The surface this binder covered ran from a small hydrophobic patch on the target's strands, across a helix rich in aspartates, to a pair of loops. The target was a putative pyridoxamine 5'-phosphate oxidase domain-containing protein from Actinomycetota, and the design was a 70-residue helical minibinder.

Target sequence: MSVPVDLKDLICTIQDFGLVTYLISSGLSGHPHVTHSKFEIIERSLVFNIGKKSTKNIEQNPNCSLLWPPNKSGGYNLIVDGIMEKFEDDAGQWKFHSNSAILHRTAELSSPGAAGNCVPDCKPV

Starting binder: SELREAFRDFKQGYLTLHQMKIIFLYFFKKMLKEALGPEGFDEEAFEEFKDRVKAMSRSEFEALMERFLQ

Computed backbone of the complex, before any changes:
């Protein structure tokens, strides 16, 4: 099940999940790079200190996704798509602008024979 | 329904109170827009309702959900 999160509620929702997230970037190659990144909330914006490989990707393609896994096993993920923008000065800080957010729970994983990633979306009704 | 399923998850501890409120408000807004049409939906009135829901205690919110889902 996927439920959109109104962007007006996003900061409160992020605080409910925590201040560490998985940052996903791809650059021009398209191959995803995933890091577990800590951030700060500054004036309702997410500010990250980003390593070299993620920085290279973001400079080539500013589109990123953020993933918070559930607080409790079997709960809901928070998934946020957005764009990185360089935060003032070149101190390795980047400001994330959220474009969309969802609460997502994997459909019941009762079909062990399904090939990997298609189980929830590939089931007939 | 999806809202009933989410409320079940919430009562079983798989959703926080905040997350359940977000889910409820999404489905309730969707229902209001369908019932009233795009021109009948009052965005400002909905935002006031949303603020009231966000301020509810767990027990107040559970009572609302029980009445809503009868």
């Amino acid at each position: 099940m996927s439920v959109p999160v109104d962007l007006k509620d996003l900061i409160c929702t992020i605080q409910d999940f925590g201040l560490v997230t998985y940052l996903i970037s791809s650059g021009l190659s398209g191959h995803p790079h995933v890091t577990h990144s800590k951030f700060e909330i500054i004036e309702r914006s997410l500010v990250f200190n980003i390593g070299k490989k993620s920085t290279k990707n973001i400079e080539q393609n500013p589109n990123c996704s953020l993933l918070w896994p559930p607080n409790k096993s079997g709960g809901y993920n928070l998934i946020v798509d957005g764009i990185m923008e360089k935060f003032e000065d070149d101190a390795g800080q980047w400001k994330f602008h959220s474009n969309s957010a969802i609460l997502h729970r994997t459909a019941e994983l009762s079909s062990p024979g399904a090939a990997g990633n298609c189980v929830p979306d590939c089931k007939p009704v | 329904s999806e809202l009933r399923e989410a409320f079940r998850d919430f009562k079983q501890g798989y959703l926080t109170l905040h997350q359940m409120k977000i889910i409820f408000l999404y489905f309730f807004k969707k229902m209001l827009k369908e019932a009233l049409g795009p021109e009948g939906f009052d965005e400002e009135a909905f935002e006031e309702f949303k603020d009231r829901v966000k301020a509810m205690s767990r027990s107040e919110f559970e009572a609302l959900m029980e009445r809503f889902l009868q």

All structures and changes in binding were predicted by computer, with nothing measured at the bench.

At the outset, the binder's second helix lay across target V3, V5 and L103. Its first helix and the following loop met target Y76 and R105, while its third helix offered lysines to target D6 and D9. Each round made substitutions in the incumbent, the best binder so far, and was judged against it.

## Round 1: Y14F

Y14F left the ranking about where it was, so the starting design stayed. Without its hydroxyl, the ring in the binder's loop still rested on target K72 and G74, exchanging G75 for S73. The hydroxyl apparently contributed little.

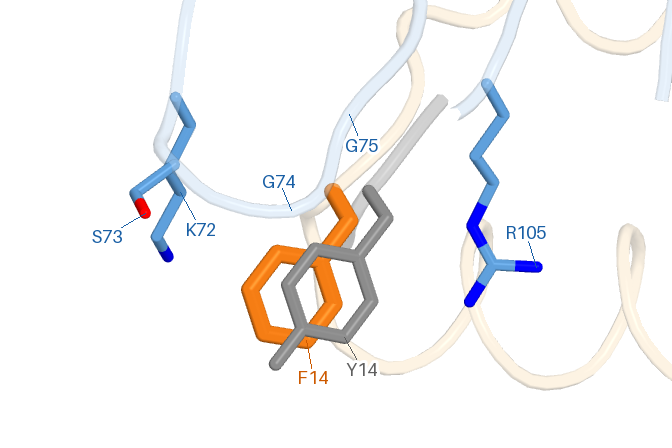
Y14F beside target K72 to G75, with the old side chain gray, the new one orange and target residues blue. Dashes in these pictures mark polar contacts in a single prediction; only those that persist from model to model count as bonds in the text.

## Round 2: L15V+K54F

L15V+K54F ranked higher and became the incumbent. The smaller valine kept the loop's contact with target Y76, which binder I23 now reached too. On the third helix, phenylalanine lay against target D9 where lysine had formed a salt bridge. A shorter loop side chain may have helped the binder settle around Y76, but this round could not separate the substitutions.

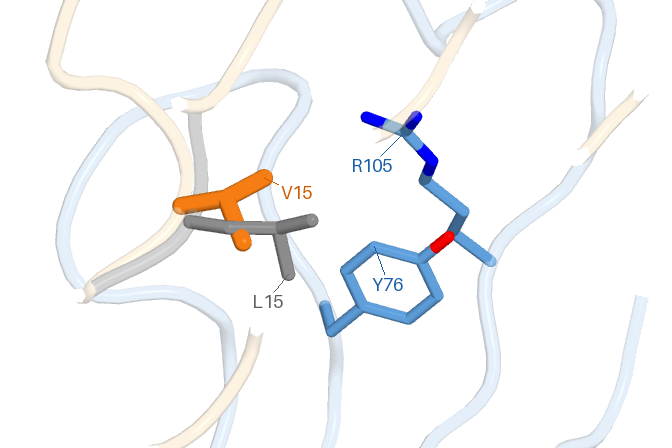
L15V with target Y76 and R105.

## Round 3: Y26H

With Y26H, the ranking hardly moved, and the incumbent remained. Histidine on the second helix covered target V3 and P4 as tyrosine had, suggesting that a smaller, more polar ring was enough there.

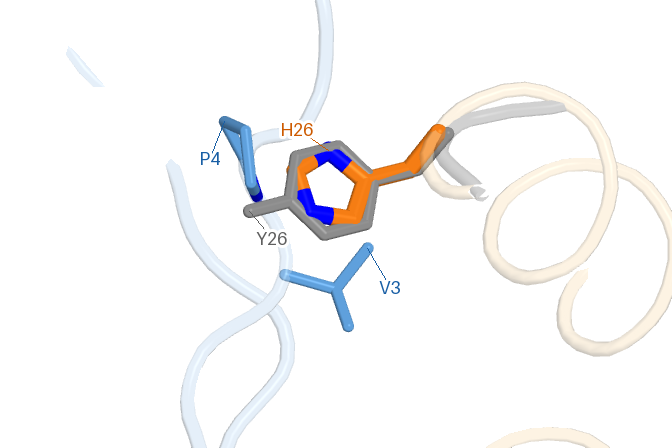
Y26H opposite target V3 and P4.

## Round 4: I23Y+F54K

I23Y+F54K ranked far lower and was dropped. In the second helix, tyrosine kept target V3 but traded Y76 for M1. Lysine recovered its salt bridge to target D9, while binder I22 lost touch with that aspartate. A bulky, polar ring may have fitted poorly in isoleucine's hydrophobic site, although the lysine could have shared the blame.

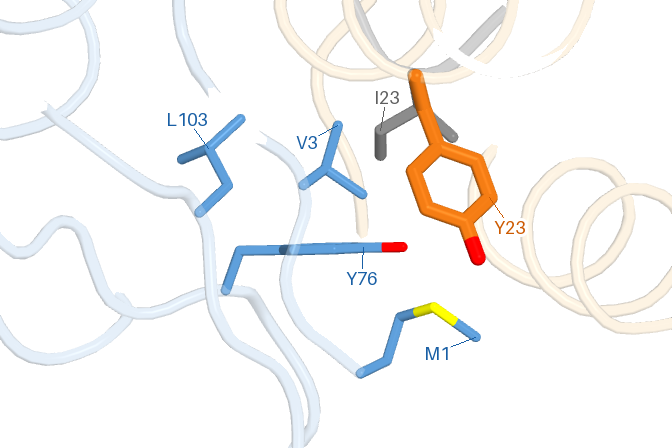
I23Y among target M1, V3, Y76 and L103.

## Round 5: E2M+T16K

The pair E2M+T16K ranked lower and was set aside. Methionine on the first helix touched target M1, just as glutamate had. In the loop, threonine's hydrogen bond to target D16 gave way to one from lysine to that residue's backbone. Placing a positive charge beside an aspartate thus produced no salt bridge, though the contacts did not clearly explain the decline.

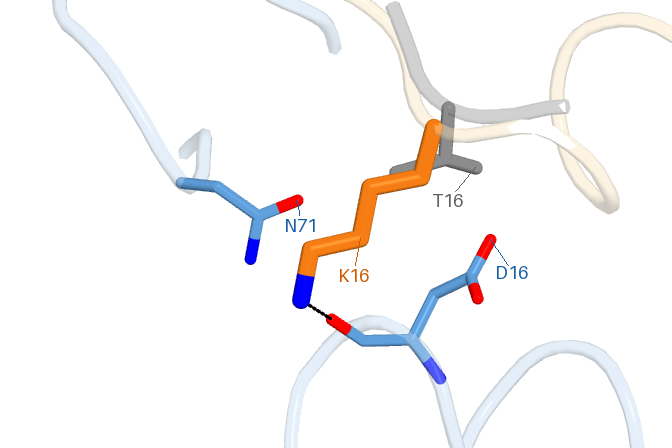
T16K near target D16 and N71.

## Round 6: E5R

E5R ranked higher and was carried forward. Glutamate on the first helix had only grazed target R105. Arginine lay against R105 and E108 and hydrogen-bonded to the backbone of target T106. Nearby, binder E2 gained a hydrogen bond to target Y76 and a salt bridge to R105. This polar network seemed to outweigh the cost of bringing positive charges together.

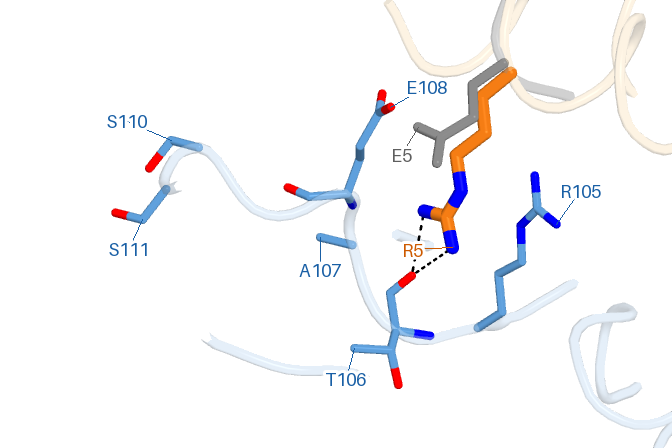
E5R alongside target R105, T106, A107 and E108.

## Round 7: Q19Y

Q19Y sent the design far lower in the ranking, and glutamine stayed. From the second helix, it had hydrogen-bonded to target D16 while touching F17 and L103. The tyrosine variant could not be placed reliably, so its contacts were unknown. Plausibly, a large rigid ring could not replace a slender amide at this boundary between polar and hydrophobic surface.

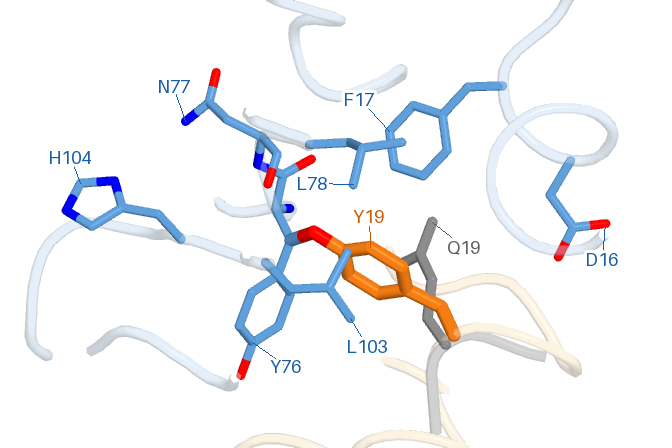
Q19Y with target D16, F17, Y76 and L103.

## Round 8: Y14I+Y26H+F68Y

Together, Y14I+Y26H+F68Y ranked higher, and all three entered the incumbent. In the loop, isoleucine rested on target G74, whereas tyrosine had leaned on K72. Histidine again preserved contact with target V3 and P4, and position 68, on the fourth helix, had no lasting contact before or after. Y26H alone had been neutral, which hinted at the other substitutions without singling out either.

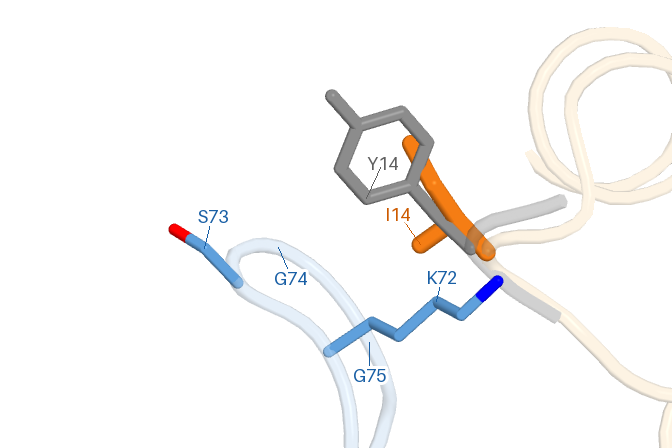
Y14I beside the target loop from K72 to G75.

## Round 9: T16Y+I23F

T16Y+I23F ranked far lower and was discarded. Tyrosine touched target D16 and K72 but lacked threonine's hydrogen bond to D16. Phenylalanine kept target V3 and Y76 and added L103, yet binder E2 and R5 lost their hydrogen bonds to the target. Either larger side chain might have nudged the first helix out of position.

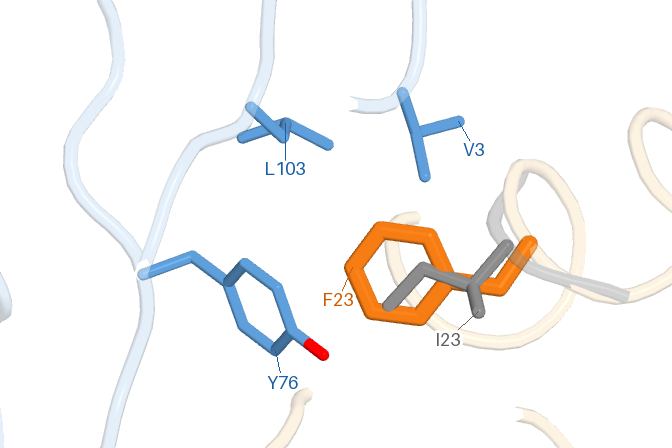
I23F among target V3, Y76 and L103.

## Round 10: I14P

I14P ranked about level with the incumbent, which kept its isoleucine. Proline only skimmed the target loop around G74, and binder R5 lost its hydrogen bond to target T106. Meanwhile, binder H18 and I23 picked up target D16 and L103, respectively, perhaps in compensation.

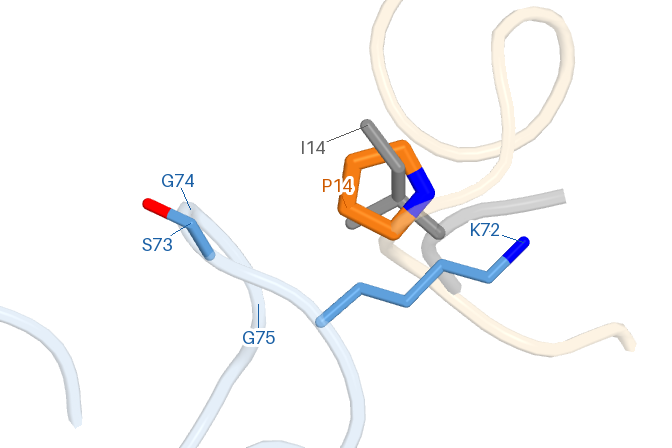
I14P next to target K72, S73, G74 and G75.

## Round 11: F54I

F54I made no real difference to the ranking and was not kept. Phenylalanine had rested on target D9, whereas isoleucine found no stable partner. That contact therefore looked dispensable, pointing toward L15V as the likelier contributor in round 2.

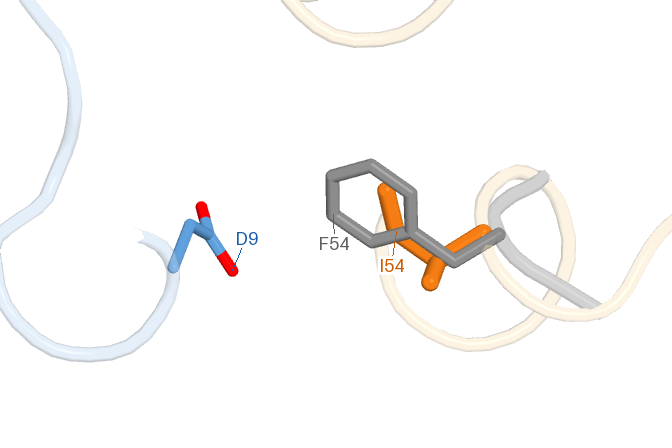
F54I opposite target D9.

## Round 12: A6D+G13F+H18S

A6D+G13F+H18S ranked far lower, and the incumbent stood. Binder A6 had sat at the fringe of target Y76 and R105, binder G13 had hydrogen-bonded through its backbone to target K72, and binder H18 had covered target C12 and T13, hydrogen-bonding to the latter. No dependable arrangement emerged for the variant. Losing glycine's flexibility or histidine's reach could have mattered, as could the added charge.

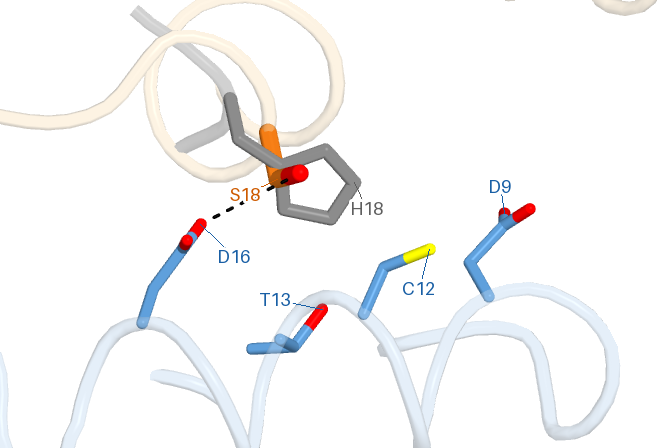
H18S facing target D9, C12, T13 and D16.

## Round 13: E2Y+V15L

With E2Y+V15L, the design ranked lower, and neither substitution survived. Tyrosine still touched target M1 but gave up glutamate's hydrogen bond to Y76 and salt bridge to R105. Leucine kept valine's contact with target Y76. Binder R5 and R8 also lost polar links, suggesting a loosened first helix, for which either substitution could have been responsible.

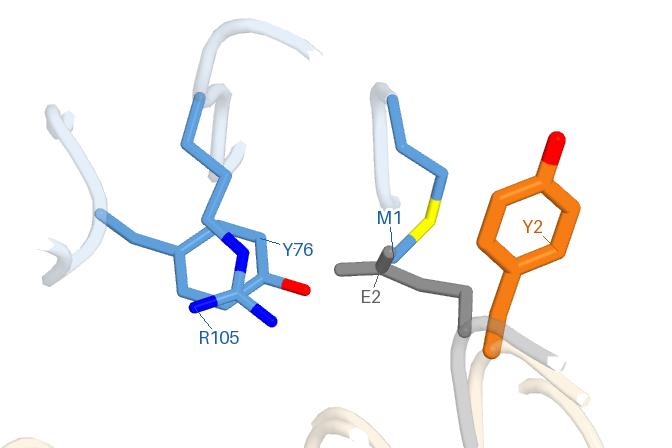
E2Y with target M1, Y76 and R105.

## Round 14: F27Y+E47Y

F27Y+E47Y ranked much the same, leaving the incumbent in place. On the second helix, position 27 went from resting on target M1 to merely brushing it. On the third, position 47 lost both a salt bridge to target K8 and an unfavorable approach to target D6, effects that may have cancelled.

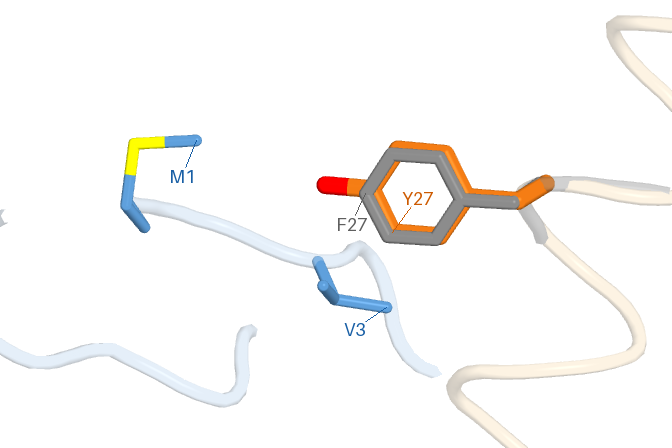
F27Y near target M1 and V3.

## Round 15: H26V+K50H

The ranking held steady with H26V+K50H, and the pair was not adopted. Valine covered target V3 and P4, so a ring seemed unnecessary there. On the third helix, histidine replaced lysine's salt bridges to target D6 and D9 with a hydrogen bond to D9, possibly offsetting the loss by easing repulsion from target K8.

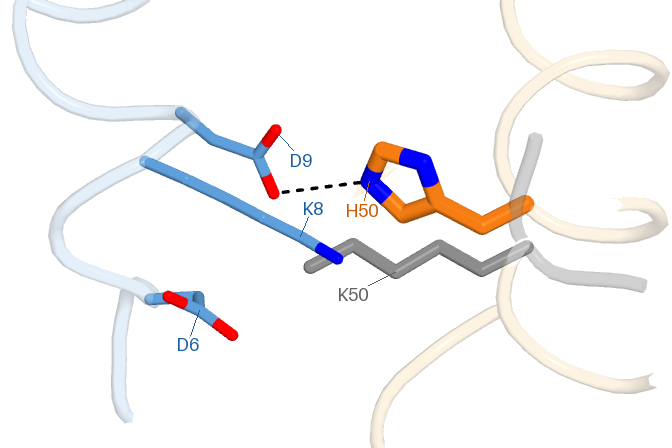
K50H facing target D6, K8 and D9.

## Round 16: K50R

K50R ranked neither clearly higher nor lower, so lysine remained. Arginine kept the salt bridge to target D9, lost the one to D6 and still sat near the positive K8. The bridge to D6 did not appear essential.

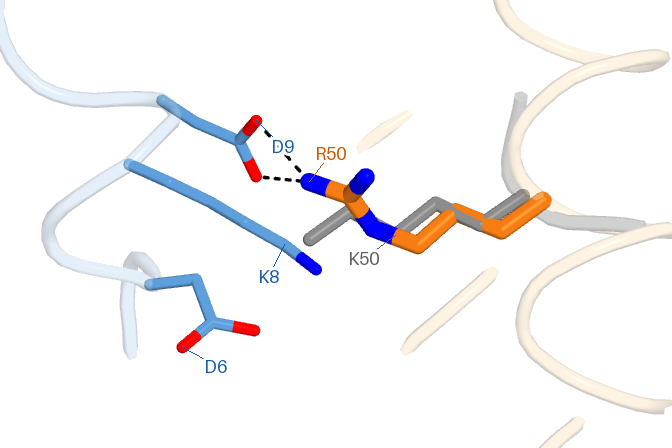
K50R beside target D6, K8 and D9.

## Round 17: A6E+H18T+E47W

A6E+H18T+E47W ranked lower and was rejected. The new glutamate bonded to target Y76 and R105, but binder E2 lost those same links, as though the acids competed. Threonine kept target C12 without histidine's hydrogen bonds to T13, and tryptophan surrendered the salt bridge to target K8. Since losing that bridge had been tolerated earlier, H18T was a reasonable, unproven suspect.

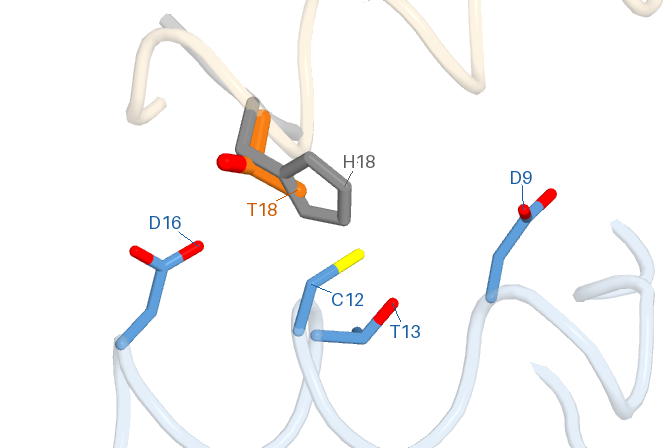
H18T opposite target D9, C12, T13 and D16.

## Round 18: I23V+F54K

I23V+F54K ranked on a par with the incumbent and did not replace it. Valine preserved contact with target V3 and Y76, while the new lysine took over the salt bridge to target D9 from binder K50. Because F54K was tolerated here, I23Y became the likelier cause of the large fall in round 4.

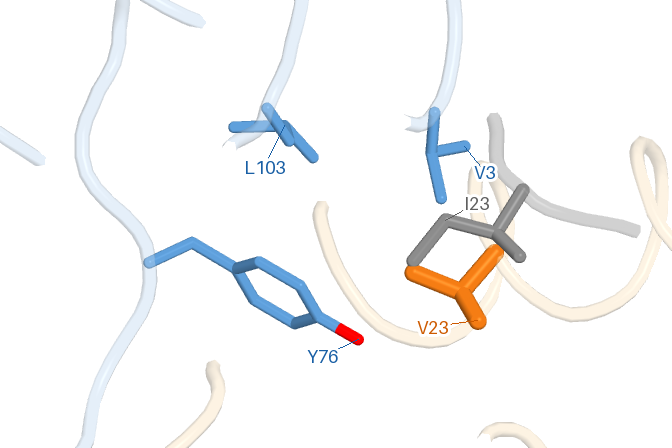
I23V among target V3, Y76 and L103.

## The resulting design

The best design came from round 8 and carried E5R+Y14I+L15V+Y26H+K54F+F68Y. It ranked far higher than the start, and its interface was predicted with confidence.

Final binder: SELRRAFRDFKQGIVTLHQMKIIFLHFFKKMLKEALGPEGFDEEAFEEFKDRVFAMSRSEFEALMERYLQ

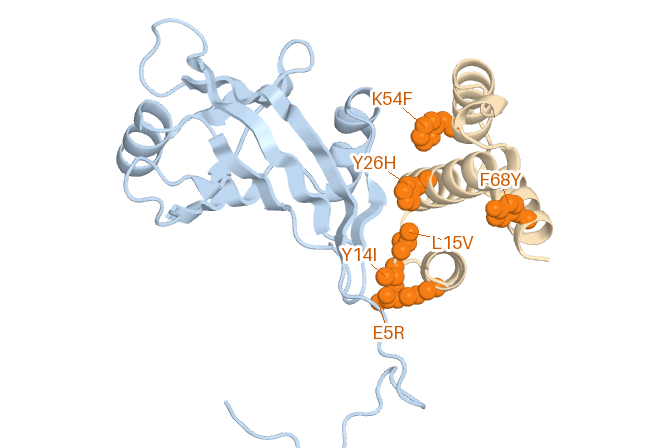
The final complex, with the target pale blue, the binder pale orange and side chains changed from the start as orange spheres.

So what did this target want? On the binder's first helix, the predictions favored a charged network: acids at positions 2 and 9 for target R105, and arginines at 5 and 8 near target E108. E5R was the only substitution to raise the ranking on its own. In the binder's loop, they favored compact residues, with G13 at target K72, V15 on target Y76 and T16 hydrogen-bonding to target D16, although that evidence came from combined substitutions.

On the second helix, they favored H18 and Q19 as hydrogen-bonding partners for target T13 and D16, and isoleucine or valine at 23 for the hydrophobic patch, beside the untested I22. Binder positions 14, 26, 27, 47, 50 and 54 were more forgiving. For predicted binding, the changes to avoid were aromatic rings at 16, 19 or 23, shorter side chains at 18, and loss of the acid at 2, with only Q19Y shown to be costly in isolation.